# Reshaping a nanobody against phosphoribosyl-ATP pyrophosphatase

The starting design is a nanobody that sits with all three CDR loops against a mostly helical surface of phosphoribosyl-ATP pyrophosphatase from *Burkholderia pseudomallei*.

Target sequence: MTQSTTEDTLLRLAAVIDSRKGGDPEQSYVSRLFHKGDDAILKKIGEEATEVVLAAKDVRQGGAPSALVGEVADLWFHCLVALSHFDLSPADVIAELERREGMSGIEEKALRKRREREENGG

Starting nanobody: QVQLQESGGGLVQPGGSLRLSCAASGFRLKGYYMSWVRQAPGEGREWVSGIDWSDGGTDYADSVKGRFTIARDNVKNTLYLLMDSLKSDDTAVYYCAKSGWLGLVRTLDDVTSWGQGTQVTVSS

This is the structural model for those sequences.
Amino acid sequence: MTQSTTEDTLLRLAAVIDSRKGGDPEQSYVSRLFHKGDDAILKKIGEEATEVVLAAKDVRQGGAPSALVGEVADLWFHCLVALSHFDLSPADVIAELERREGMSGIEEKALRKRREREENGG
Amino acid sequence: QVQLQESGGGLVQPGGSLRLSCAASGFRLKGYYMSWVRQAPGEGREWVSGIDWSDGGTDYADSVKGRFTIARDNVKNTLYLLMDSLKSDDTAVYYCAKSGWLGLVRTLDDVTSWGQGTQVTVSS
Repeated sequence: MTQSTTEDTLLRLAAVIDSRKGGDPEQSYVSRLFHKGDDAILKKIGEEATEVVLAAKDVRQGGAPSALVGEVADLWFHCLVALSHFDLSPADVIAELERREGMSGIEEKALRKRREREENGG
Repeated sequence: QVQLQESGGGLVQPGGSLRLSCAASGFRLKGYYMSWVRQAPGEGREWVSGIDWSDGGTDYADSVKGRFTIARDNVKNTLYLLMDSLKSDDTAVYYCAKSGWLGLVRTLDDVTSWGQGTQVTVSS
């Protein structure tokens, strides 16, 4: 029962976003963003990133954590729109993050072996 | 959990004005497409106006363009419908409607939550 997970949700959102390319800008916010072009999409990313910062500062002062979650969701959404505009998907981002995680594990293993040799070497 | 509470309806003369309010709880208005929908006696529900979740872009049915204004207050988490130049044809129960995050505007197909409605009666 874990197959309806975070990754599945992102892929479903990406599919809906893709389906709005070439759609009626008067019927869909996403279609309107695509109609206006990449500058409009990129501007929204900057705006939502700022809202995330503001929401995070508000949480420190007793504000609702759910507002921060909402602003992060807005930022993620517009990033998905940008990926779609350039014919990319969240799968591409996940693959890049997995690549970095593998590299980090290799580096940690190498560092552990070095420490073991230093402790035995004398 | 999600709750929508409309208010501000009433009896008004033709040419009059009203402001409807919809207080939302359990979610942030900014995150969803929000609409006003009305139902005249004996009729189906008719989409009236909608507001986009992120940039607040607004849209209106042809029958109300220039007379109605949809607005959103994210601090109070309240949706408004400012109705001017009211006509007898505007008599209806007005509902606040929340659509799914990616729901289409101008349709009822994507509505996930409804308020209880507030009666607007335009009569001389």

Numbering is sequential along each chain, not by antibody convention. In CDR1, R28 and K30 form salt bridges with an acidic target patch. CDR2 gathers around target Y29, while CDR3 reaches target L13, V16, R20, Q27 and F77. All structures and outcomes here come from computation, not measurement.

Each variant is compared with its parent sequence, the best design so far.

## K30E/Y33F/W101P/R106I

Problem: K30 pairs with target E48, E71 and D74, and W101 rests on target L13 and F77. R106 grazes target E26, and Y33 has no steady partner. What follows from changing all four?

Solution: Predicted affinity falls. No reliable pose emerges, but losing salt bridges and aromatic packing could explain the decline.

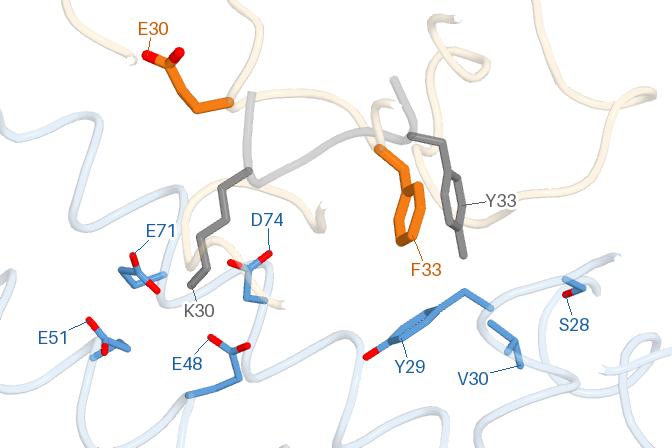
K30E and Y33F near target E48, E71 and D74, with old side chains gray, new ones orange and target residues blue. Here and below, any dashes link polar atoms that lie close in one sampled model; a bond that most other predictions lack is treated as absent in the text.

## V105P

Problem: V105 lies against target Q27, their backbones sharing a hydrogen bond. How does proline fare here?

Solution: The change is computed to be unfavorable, and the pose is uncertain. Proline lacks an amide hydrogen and restricts the backbone, so it may disrupt that pairing.

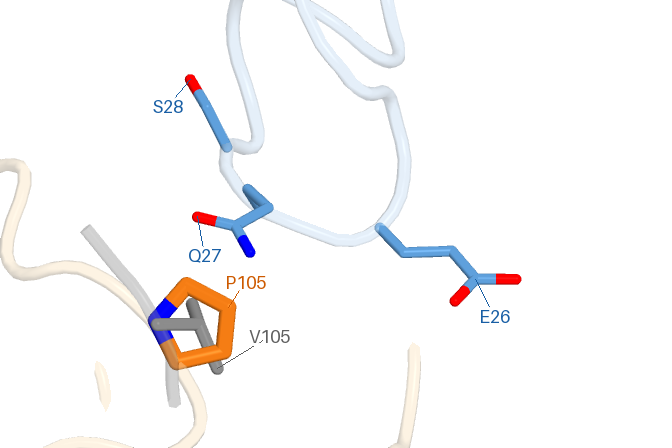
V105P beside target E26, Q27 and S28.

## S54G/W101F

Problem: S54 hydrogen-bonds to target Y29 and K44, while W101 covers target L13 and F77. What happens when both shrink?

Solution: Predicted binding is stronger, and this becomes the parent sequence. G54 bonds to target K44 through its backbone, and F101 keeps both hydrophobic partners. A smaller ring seems sufficient, though either change could supply the gain.

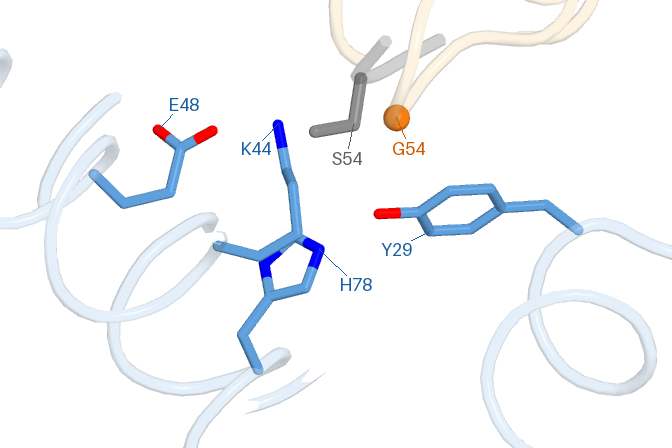
S54G near target Y29 and K44.

## R28S/D55Y/F101Y/R106A

Problem: R28 pairs with target E71, and D55 with target R32 and K36. F101 touches target L13 and F77, and R106 target E26. What do three neutral replacements and a ring hydroxyl do?

Solution: The variant is far less likely to bind, by the model, and cannot be placed confidently. Lost salt bridges or a hydroxyl in a nonpolar patch may be responsible.

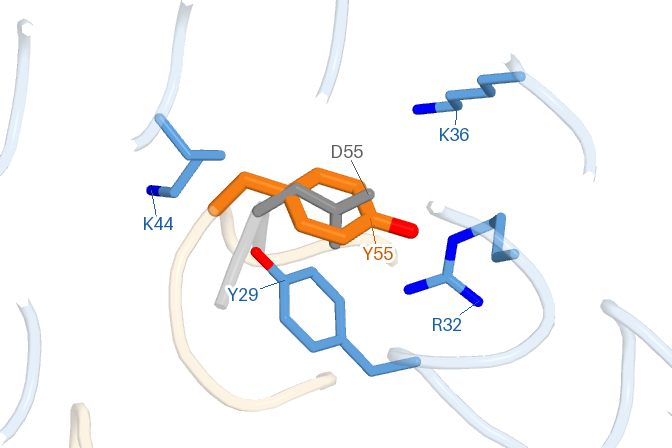
D55Y, overlaid on the parent's pose, near target Y29, R32 and K36.

## G57L

Problem: G57 in CDR2 makes no lasting target contact. Does a leucine here matter?

Solution: Predicted affinity rises sharply, and the change is carried forward. L57 rests against target R32, probably using the nonpolar stretch of arginine's side chain. Even a charged residue can offer a packing surface.

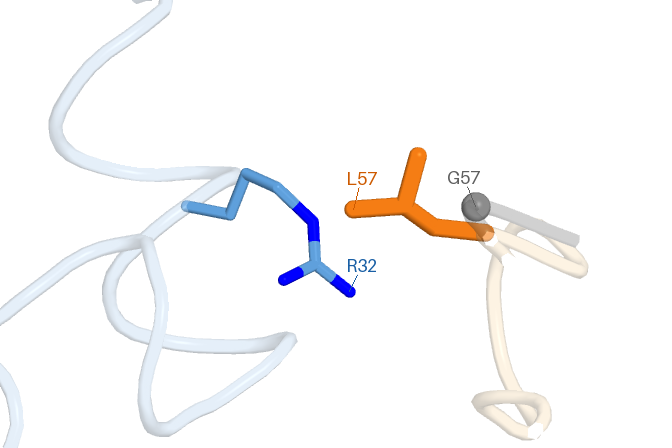
G57L beside target R32.

## L57D/L102V

Problem: L57 leans on target R32. L102 contacts target V16 and F77, and its backbone bonds to target R20. How do aspartate and valine compare?

Solution: The pair is predicted to be severely damaging, with no dependable pose. Aspartate could attract arginine, but lost packing from either leucine may outweigh that.

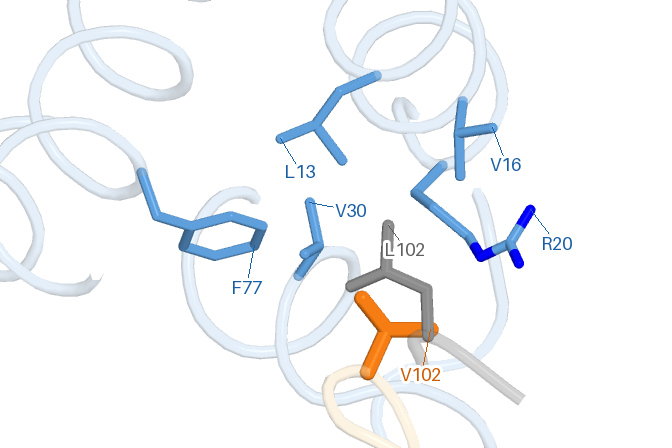
L102V among target V16, R20 and F77.

## L57S/S99G/F101W/V105A

Problem: L57 meets target R32, F101 target L13 and F77, and V105 target Q27. S99 has no steady partner. What if the ring grows while the others shrink?

Solution: Predicted binding is much weaker. W101 and A105 retain their partners, G99 gains none, and S57 hydrogen-bonds to target R32. That bond may be a poor substitute for leucine's packing, though no change is isolated.

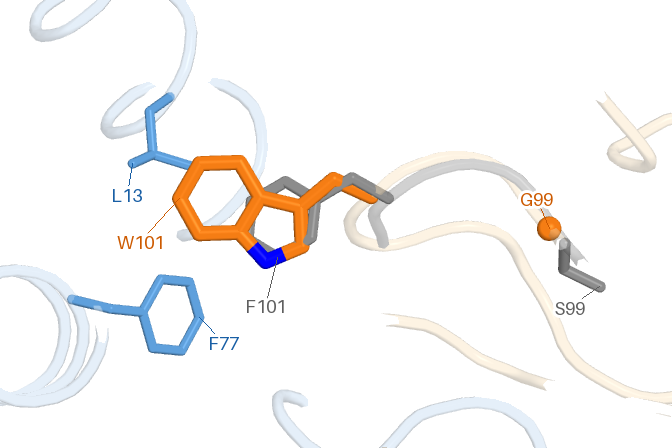
F101W and S99G, with target L13 and F77.

## G31Y/G100N/T107S/T112D

Problem: None of these four binder positions steadily touches the target. What comes of changing them?

Solution: The set is computed to be favorable and joins the parent sequence. Y31 lies against target G70 and D74, hydrogen-bonding to target E71 and the G70 backbone. Binder D52 also gains packing against target R32. The other three new residues remain unengaged, so tyrosine, offering both a ring and a hydroxyl, is the likeliest contributor, although untested alone.

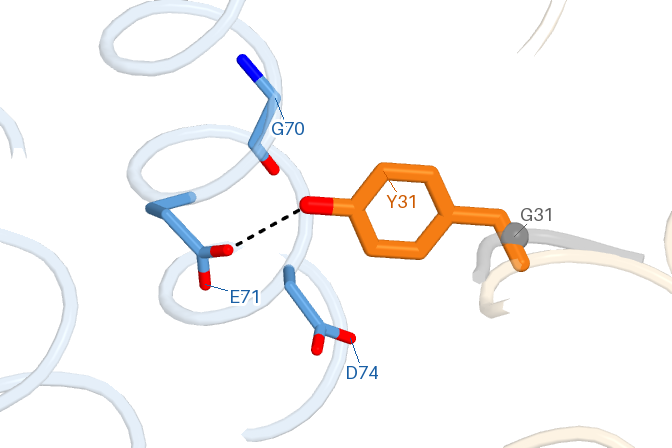
G31Y beside target G70, E71 and D74.

## R28M/W53V

Problem: R28 now only brushes target A67, while W53 contacts target Y29 and F77. How do two aliphatic replacements fare?

Solution: Predicted affinity falls steeply. M28 has no stable contact, and V53 keeps target Y29 but loses F77. Valine is probably too short to span both rings.

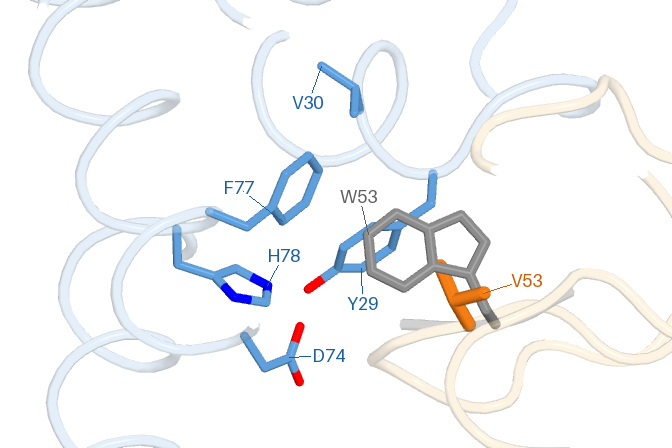
W53V near target Y29, F77 and H78.

## L102D

Problem: L102 sits against target V16 and F77, with a backbone bond to target R20. What does a carboxylate do here?

Solution: This single change is predicted to be highly damaging. D102 preserves the contacts with target V16 and R20 but loses F77. Stripping water from a charge in this hydrophobic patch is probably costly.

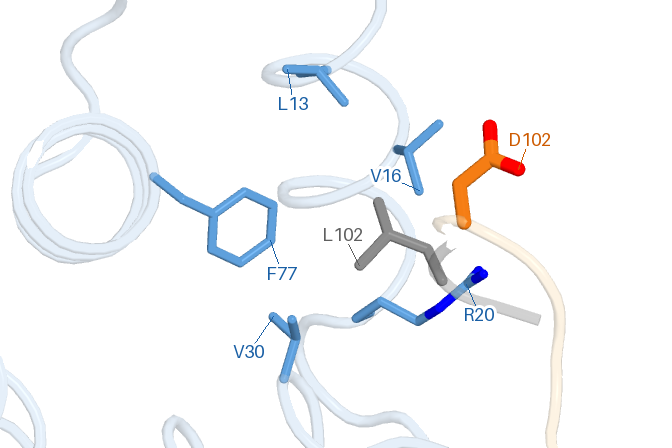
L102D among target V16, R20 and F77.

## L57G/L104N

Problem: L57 contacts target R32, and L104 target Q27. What happens when glycine and asparagine replace them?

Solution: By the model, binding becomes far less likely. N104 hydrogen-bonds to target Q27, and D55 pairs with target K36. However, G57 loses target R32, D52 loses its packing there and its bond to target Y29, and F101 leaves target L13. The leucines may help seat the wider interface.

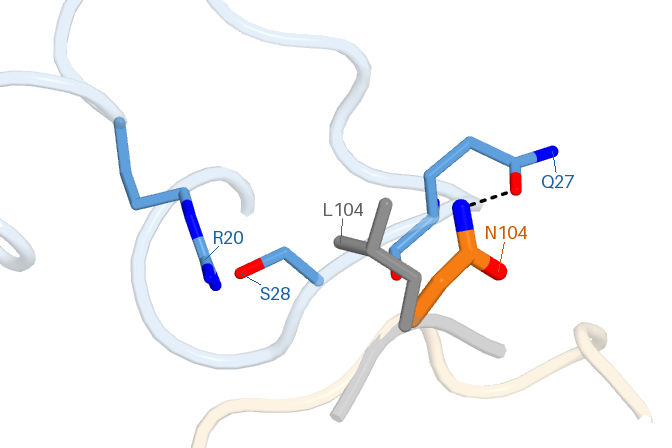
L104N near target R20, Q27 and S28.

## L57S/F101W/V105I/D112T

Problem: L57 touches target R32, F101 target L13 and F77, and V105 target Q27. D112 has no regular partner. How does this combination compare?

Solution: It is computed to be strongly unfavorable, leaving the pose unresolved. L57S and F101W also appear together in an earlier losing variant, making both suspects.

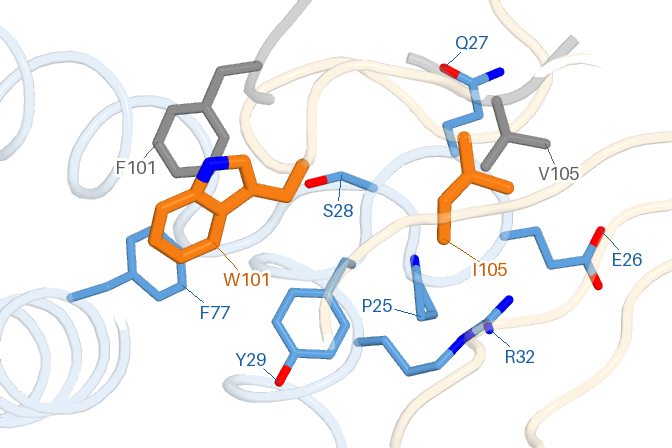
V105I and F101W, with target Q27 and F77.

## G54W/L57W/L102V/L104S

Problem: G54 bonds to target K44. L57 meets target R32, L102 target V16 and F77, and L104 target Q27. What if CDR2 gains bulk while CDR3 sheds it?

Solution: Predicted binding is far weaker, and no convincing arrangement appears. Crowding by the tryptophans and reduced CDR3 packing are both plausible causes.

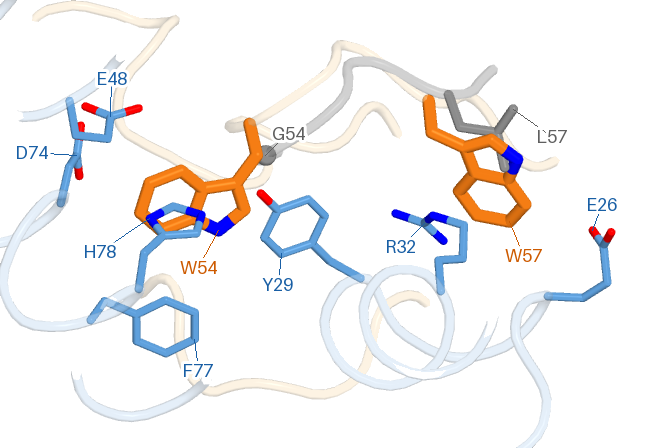
G54W and L57W near target Y29, R32 and H78.

## S99G/N100P/V105L/D112T

Problem: Of these CDR3 residues, only V105 consistently touches the target, at Q27. What does remodelling the loop do?

Solution: Predicted affinity falls. L105 keeps both the packing and the backbone bond, and the others remain unengaged, so the contacts do not explain the result.

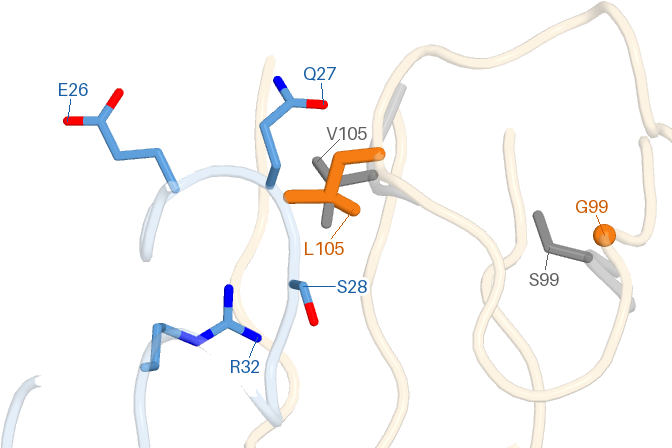
V105L and S99G, with target E26, Q27 and S28.

## Y31H/D52L/D55Y/L104Q

Problem: Y31 engages target G70, E71 and D74. D52 and D55 form salt bridges with target R32, and L104 touches target Q27. What follows from replacing them?

Solution: The variant is much less likely to bind, by the model, and its placement is unclear. Removing both acidic partners of target R32 may contribute, as may shortening residue 31 of the binder.

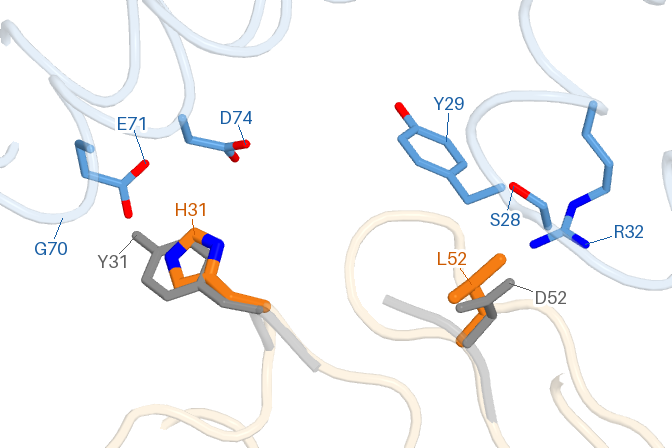
Y31H and D52L, overlaid on the parent's pose, near target R32, G70 and E71.

## G54L

Problem: G54 reaches target K44 through a backbone hydrogen bond. What does adding a side chain do?

Solution: Leucine is computed to be very unfavorable, with no trustworthy pose. Glycine and serine both allow a modelled complex, suggesting that space here is limited.

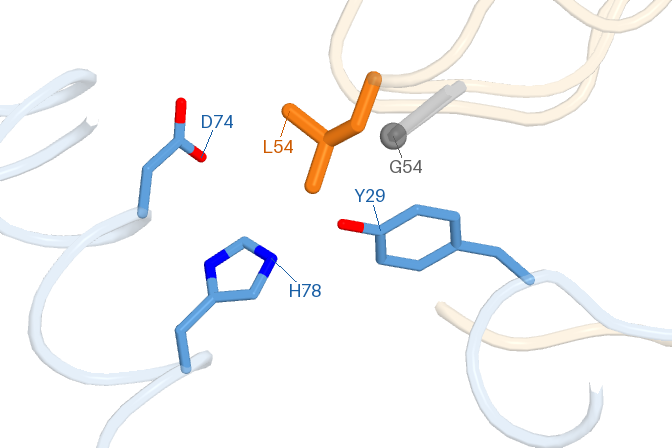
G54L near target Y29, D74 and H78.

## What the target wants

The best design carries G31Y/S54G/G57L/G100N/W101F/T107S/T112D. Its predicted binding is much stronger than the starting design's, with moderate confidence in the interface.

Final nanobody: QVQLQESGGGLVQPGGSLRLSCAASGFRLKYYYMSWVRQAPGEGREWVSGIDWGDGLTDYADSVKGRFTIARDNVKNTLYLLMDSLKSDDTAVYYCAKSNFLGLVRSLDDVDSWGQGTQVTVSS

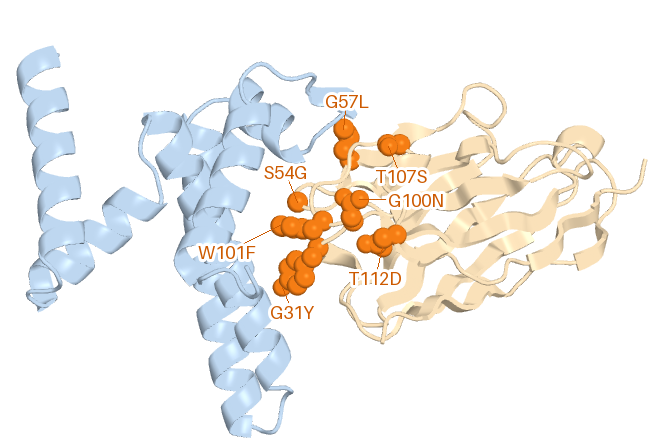
The final complex, with the target pale blue, the binder pale orange and side chains differing from the start as orange spheres.

The predictions favor hydrophobic side chains around target F77: binder W53 spanning to target Y29, F101 reaching target L13, and L102 reaching target V16. At target R32, they favor acidic binder residues at 52 and 55 together with leucine at 57, the only change computed to help on its own.

Near target E71, the preferred design offers positively charged K30 and hydrogen-bonding Y31. At target Q27, it keeps nonpolar L104 and V105, including the backbone hydrogen bond.

On the binder, the predictions argue against bulk at 54, a negative charge at 102 and proline at 105. Shrinking W53, replacing L57 or removing the salt bridges also looks unfavorable, though that evidence comes from combined changes.